The target was an HPt domain-containing protein from Agreia.

Target sequence: MSRLLDEDALHDLLTSVGRDEGARSRFARDFVSLWETRVRRLTNALDRRDAEETHVVLLSIRSSSRMIGAQVIEATASLMHSSLERQDFEGCARHLSRLEQVGQETCVELDVRFGLTSTA

Starting nanobody, numbered sequentially rather than by an antibody scheme: EVQLVESGGGLVQAGGSLRLSCAASGFTNRIHRMDWYRQAPGKQRVVVASITNNGFTVYSNSVKGRFTISRDNAKNTVYLQMNSLKPEDTAVYYCAALRTYSAILEPDYWGQGTQVTVSS

Here is the predicted structure of the unmutated complex.
Amino acid sequence: MSRLLDEDALHDLLTSVGRDEGARSRFARDFVSLWETRVRRLTNALDRRDAEETHVVLLSIRSSSRMIGAQVIEATASLMHSSLERQDFEGCARHLSRLEQVGQETCVELDVRFGLTSTA
Amino acid sequence: EVQLVESGGGLVQAGGSLRLSCAASGFTNRIHRMDWYRQAPGKQRVVVASITNNGFTVYSNSVKGRFTISRDNAKNTVYLQMNSLKPEDTAVYYCAALRTYSAILEPDYWGQGTQVTVSS
Repeated sequence: MSRLLDEDALHDLLTSVGRDEGARSRFARDFVSLWETRVRRLTNALDRRDAEETHVVLLSIRSSSRMIGAQVIEATASLMHSSLERQDFEGCARHLSRLEQVGQETCVELDVRFGLTSTA
Repeated sequence: EVQLVESGGGLVQAGGSLRLSCAASGFTNRIHRMDWYRQAPGKQRVVVASITNNGFTVYSNSVKGRFTISRDNAKNTVYLQMNSLKPEDTAVYYCAALRTYSAILEPDYWGQGTQVTVSS
């Protein structure tokens, strides 16, 4: 059982999209394809202390990670979001390395689990 | 430029073991992830194991528990220990290297492949 991915959330995704293997693979591909952009947006927003953009990106990360079962990403992003709500940008930024690392690892796991590179 | 050379393939009876090696040479300082792929006759190439530069490993469901990916940084070599081999594991095995976790995953470098044949 994966430490980074929640199997029950993956099952719920399958039920929600009618158990189409293609849809499941496309959702995973979309998550992986957007990850680097989301991290770059978050990093830039934190560098500028842009609370509105930081909030938007963190919501995007939390929502998409919850749907795919990326539980460590979701938990890390939630901690960052809590720091932002207290206007603690340094506290928010302290989690960025962890978020980046678990995101990269999660994307590798999604890639291997769903065979995303095999369709290239 | 990076060059990848696989070795260790061969013919083995079901239940047996093989250890594949992938020696990397050239400008390897930007390699963040090394993968093993396999391509069975008439099938598409799929990733079976991955290792990141910080040692995080991921396996496809078809090989989890039987295959182990590892890395020897001193030798710039990645290994695939394959145990409990089944006829279904028969394939050409390819080493691949990626410079980034980027979203549409296409390995930057490929080895030539090494044949693994598992007889019943």

All structures and outcomes described here were predicted by a model, and none was measured experimentally.

When introduced into the starting binder, F56N was predicted to impair binding severely. In CDR2, F56 had rested against target L4 and E105, whereas the mutant could not be placed reliably on the target. A small, polar amide was probably a poor substitute for the ring's broad nonpolar surface.

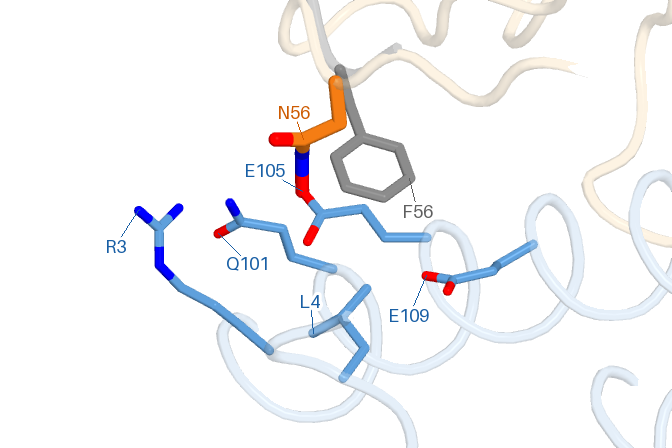
F56N beside target L4, E105 and E109, with the old side chain in gray, the new one in orange and target residues in blue. The close-ups each come from a single predicted structure, whose polar contacts are dashed; the discussion ignores those that don't recur across predictions.

R33G likely made the nanobody a far looser binder than the current lead, still the starting design. This CDR1 arginine had lain against target V108 and formed a salt bridge with target D111. Glycine could supply neither interaction, which may explain why no dependable binding mode emerged.

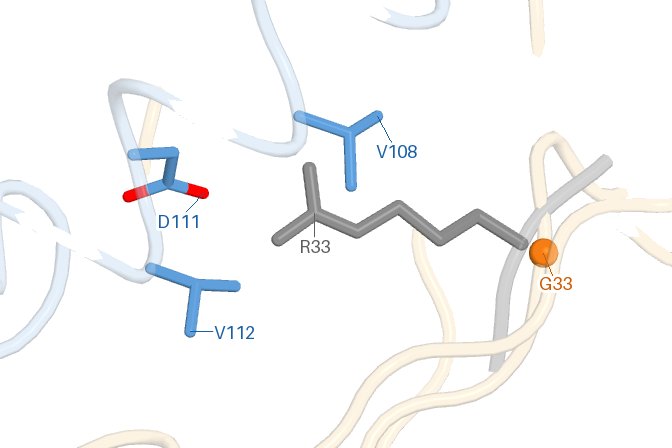
R33G, overlaid on the earlier pose, with target V108, D111 and V112.

Against the current lead, A103L likely lost heavily on binding. A103 in CDR3 had only grazed target V32, and with leucine the complex became uncertain. The branched side chain may have been hard to accommodate in this part of the loop.

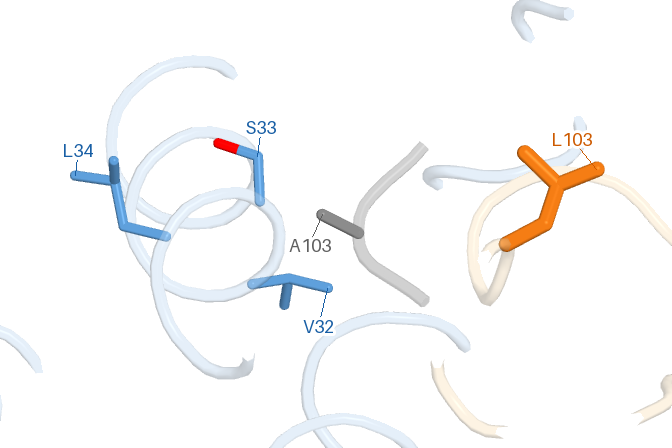
A103L, overlaid on the earlier pose, with target V32, S33 and L34.

Introducing A103G improved predicted binding, and this mutant became the current lead. In place of alanine's marginal contact with target V32, the glycine backbone formed hydrogen bonds to target D111 and T117, including one to the T117 backbone. Removing the methyl group plausibly gave the loop the room or flexibility to reach these partners.

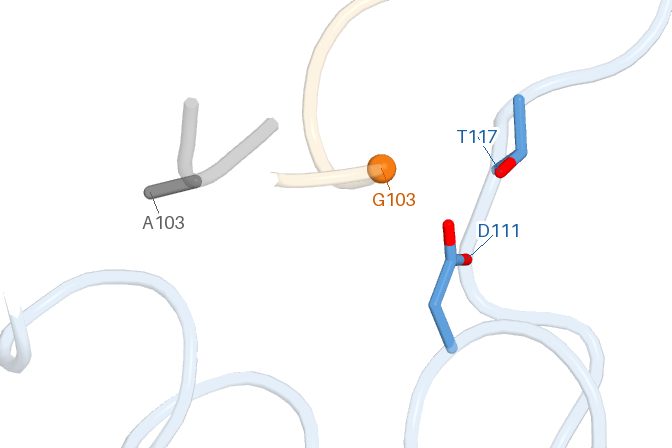
A103G, with the earlier binder overlaid on the new pose, beside target D111 and T117.

T52L likely loosened binding relative to the current lead and was set aside. In CDR2, T52 had scarcely reached target V108; leucine packed against both V108 and E105. The pose shifted, adding a hydrogen bond from binder N54 to target E105 and contact between binder L105 and target V32. However, binder G103 lost its hydrogen bonds to target T117, and binder I104 left target R29. These losses may have outweighed the gains.

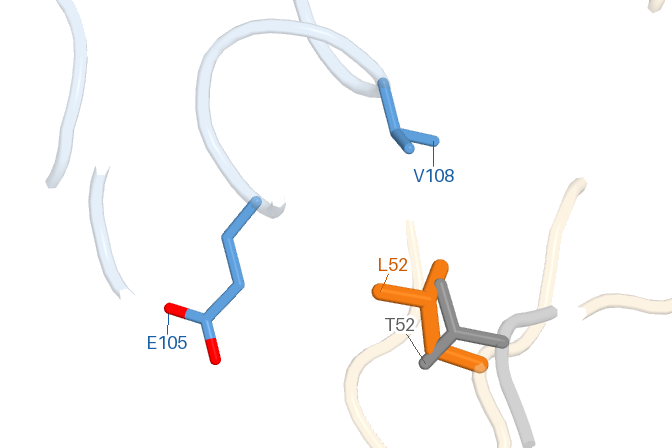
T52L beside target E105 and V108.

Compared with the current lead, Y101Q likely lost on binding by a wide margin. The CDR3 tyrosine had packed against target Q104 and V108, while the glutamine mutant had no well-defined placement. A flexible amide apparently could not stand in for the aromatic ring.

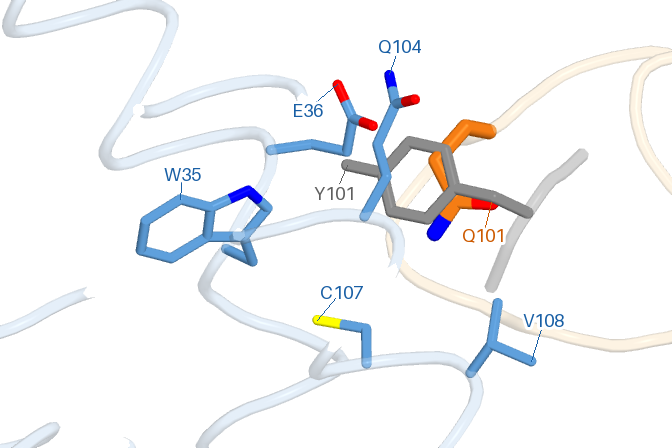
Y101Q among target W35, E36, Q104, C107 and V108.

When added to the current lead, E106G improved predicted binding, and A103G+E106G was carried forward. The CDR3 glutamate had brushed target S118, T119 and A120; glycine only skimmed S118. Binder W110 gained packing against target T119, although binder G103 lost its hydrogen bonds to target T117. Removing a charged side chain that contributed little may have let this end of the target settle against the framework.

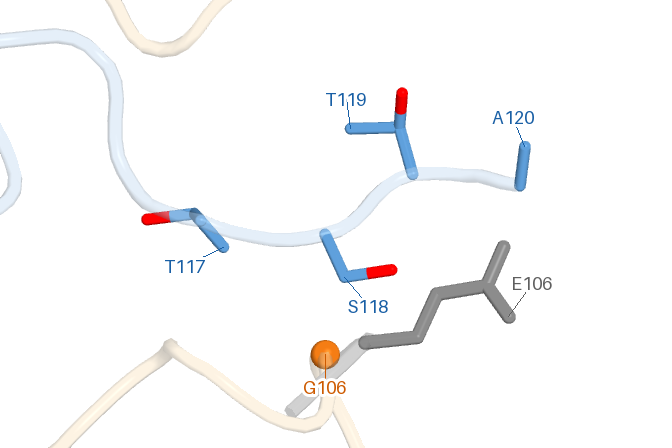
E106G alongside target T117, S118, T119 and A120.

R33L likely made the binder much looser than the current lead. Arginine had contacted target V108 and D111, pairing with the latter's charge, and its replacement left the pose unresolved. Leucine's hydrophobic surface alone therefore seemed insufficient.

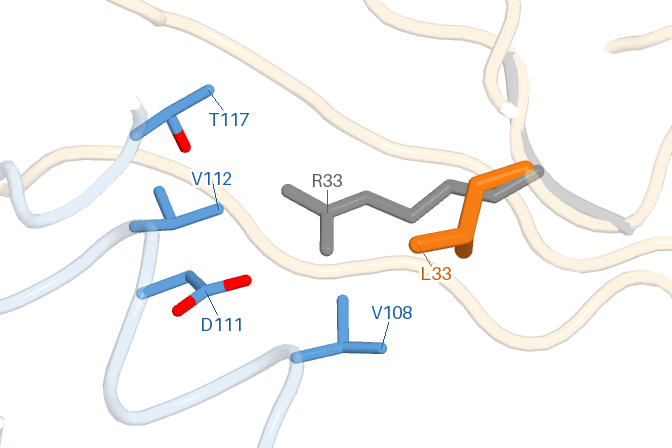
R33L, overlaid on the earlier pose, with target V108, D111, V112 and T117.

Against the current lead, R33E likely fell far behind on binding. The mutation replaced the positive partner of target D111 with a negative charge, and no credible complex was obtained. Repulsion may have compounded the loss of the salt bridge.

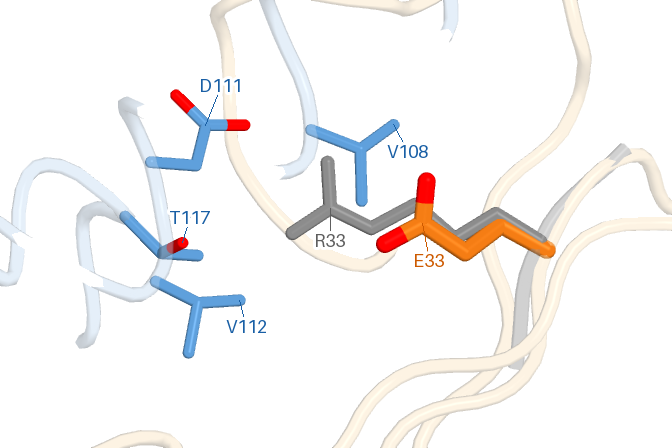
R33E, overlaid on the earlier pose, with target V108, D111, V112 and T117.

When introduced into A103G+E106G, T52L was predicted to improve binding, making A103G+E106G+T52L the current lead. Leucine again turned a glancing contact with target V108 into packing against E105 and V108, and binder N54 again gained a hydrogen bond to target E105. Binder R33 lost packing against target D111 but kept the salt bridge, while binder K64 approached the like-charged target R113. The reversal may have arisen because the bonds from binder G103 to target T117 were already gone, so leucine no longer cost them.

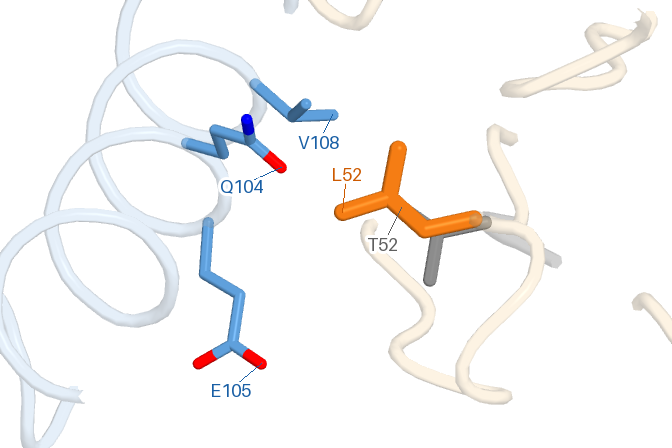
T52L beside target Q104, E105 and V108.

R33N likely left the binder far looser than the current lead. Where arginine had engaged target V108 and D111, asparagine yielded no trustworthy pose. Hydrogen-bonding capacity apparently did not compensate for lost reach and charge.

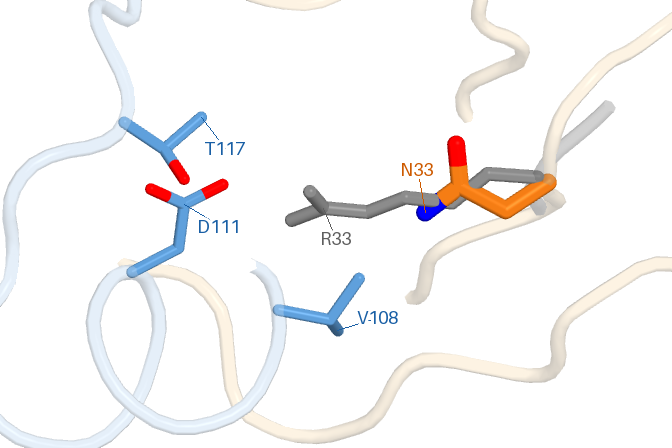
R33N, overlaid on the earlier pose, with target V108, D111 and T117.

Set against the current lead, R33H likely lost badly on binding, and its position on the target remained uncertain. Histidine, being shorter and mostly uncharged at neutral pH, probably could not both lie along target V108 and pair with D111 as arginine had.

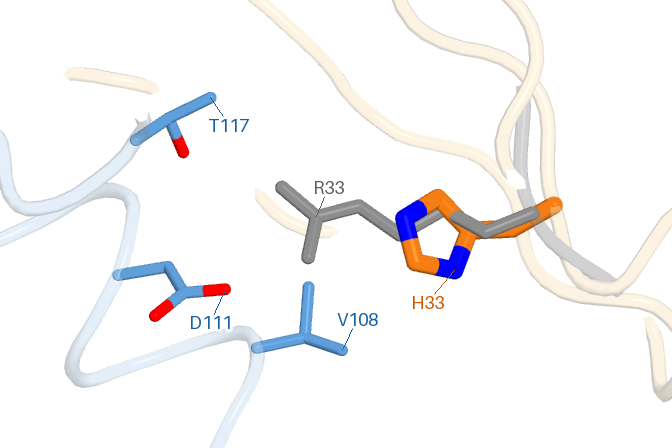
R33H, overlaid on the earlier pose, with target V108, D111 and T117.

Introducing Y101F had essentially no effect on predicted binding, so the current lead was retained. Tyrosine had contacted target W35, Q104 and C107 and hydrogen-bonded to the backbone of target E36; phenylalanine kept only Q104. Binder I104 also lost contact with target L116, while binder K64 moved away from target R113, perhaps offsetting the losses. Taken with Y101Q, this suggested that the ring mattered more than its hydroxyl.

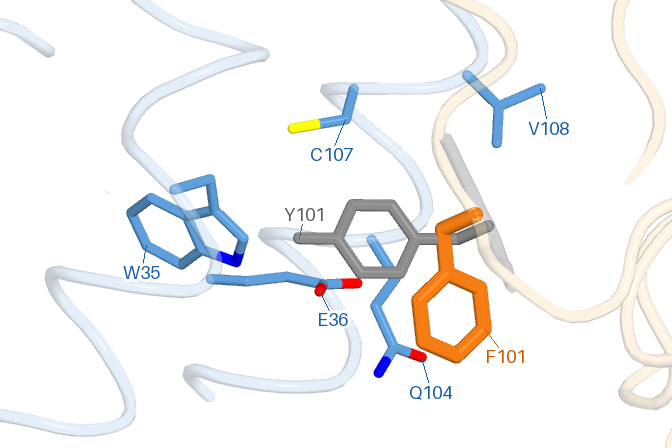
Y101F among target W35, E36, Q104, C107 and V108.

I104M likely made the binder neither tighter nor looser than the current lead and was not kept. Methionine preserved this CDR3 residue's contacts with target V32 and L116 and added target R29. Either hydrophobic side chain seemed adequate for this patch.

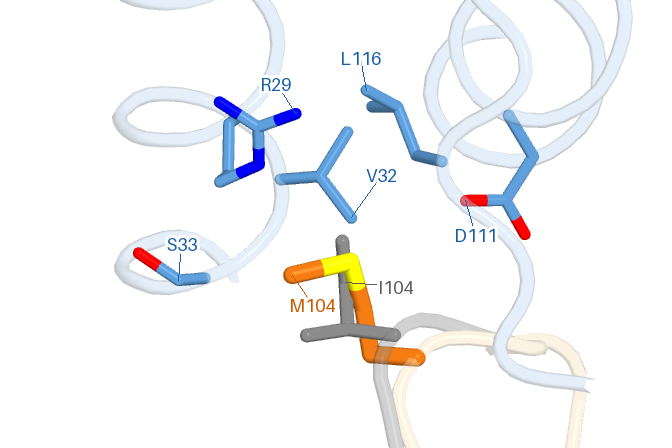
I104M near target R29, V32 and L116.

Against the current lead, G103Y likely lost on binding. Glycine had made backbone hydrogen bonds to target D111 and S118. Tyrosine instead packed against target V32, C107 and V108, and binder I104 lost target L116. The added packing apparently did not repay the lost backbone bonds, although it may have softened the penalty relative to A103L in the starting design.

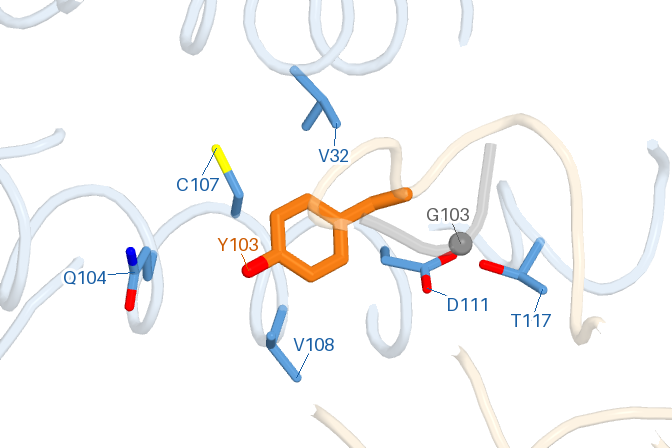
G103Y among target V32, C107, V108 and D111.

When introduced into the current lead, F56A impaired predicted binding. The ring had spanned target L4, E105 and E109, whereas alanine reached only E105; binder I104 also exchanged target L116 for S33. As with F56N, reduced nonpolar coverage was the probable cause.

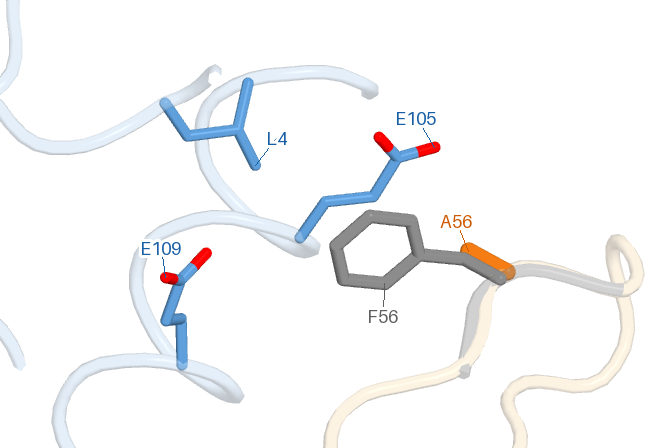
F56A beside target L4, E105 and E109.

L52E likely made the binder far looser than the current lead. Leucine had sat against target E105 and V108, but the mutant could not be positioned with confidence. A carboxylate was presumably ill suited to a site bordered by an acidic residue and a hydrophobic one.

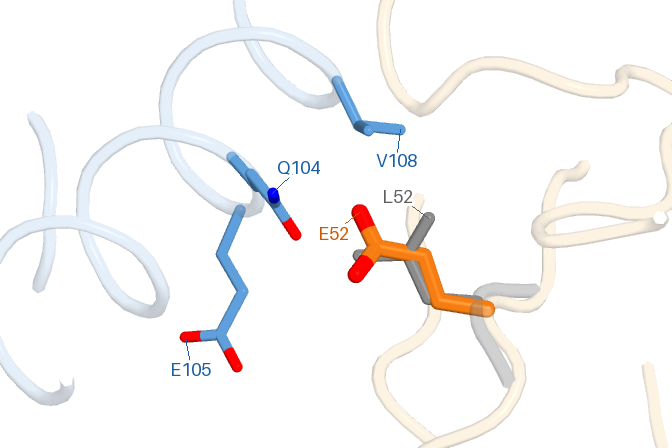
L52E, overlaid on the earlier pose, with target Q104, E105 and V108.

The best design overall was A103G+E106G+T52L, which had a confidently modelled interface and was predicted to bind far better than the starting nanobody.

Final sequence: EVQLVESGGGLVQAGGSLRLSCAASGFTNRIHRMDWYRQAPGKQRVVVASILNNGFTVYSNSVKGRFTISRDNAKNTVYLQMNSLKPEDTAVYYCAALRTYSGILGPDYWGQGTQVTVSS

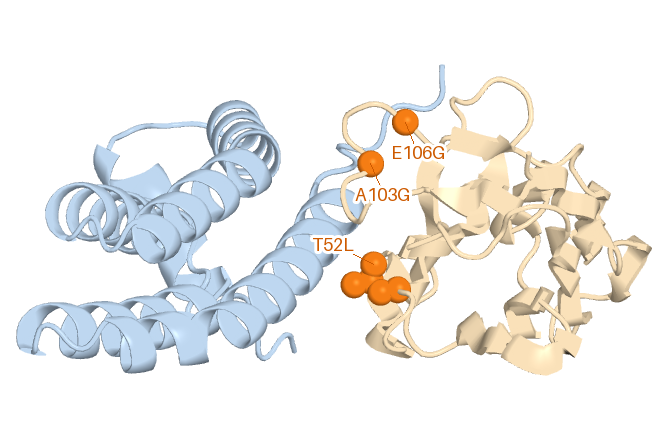
The final complex, with the target in pale blue, the binder in pale orange and side chains differing from the start as orange spheres.

Taken together, the predictions favored a binder that covered the target's helical face from Q104 to V112, anchored by binder positions 33, 56 and 101. Position 33 called for arginine, which combined packing against target V108 with a salt bridge to D111; every replacement tried fared far worse. Phenylalanine was preferred at position 56, and either tyrosine or phenylalanine served at 101. Binder V47 and V58 added hydrophobic contacts around target V112 but were not varied.

Around these anchors, the predictions favored glycine at binder positions 103 and 106, apparently helping the binder meet the target's terminal loop, and accepted isoleucine or methionine at 104. Leucine at 52 helped only once E106G was present, so a mutation disfavored in one background could merit retesting in another. The changes to avoid in the binder were replacing R33, removing either aromatic anchor, adding bulk at 103 and placing a negative charge at 52, beside target E105.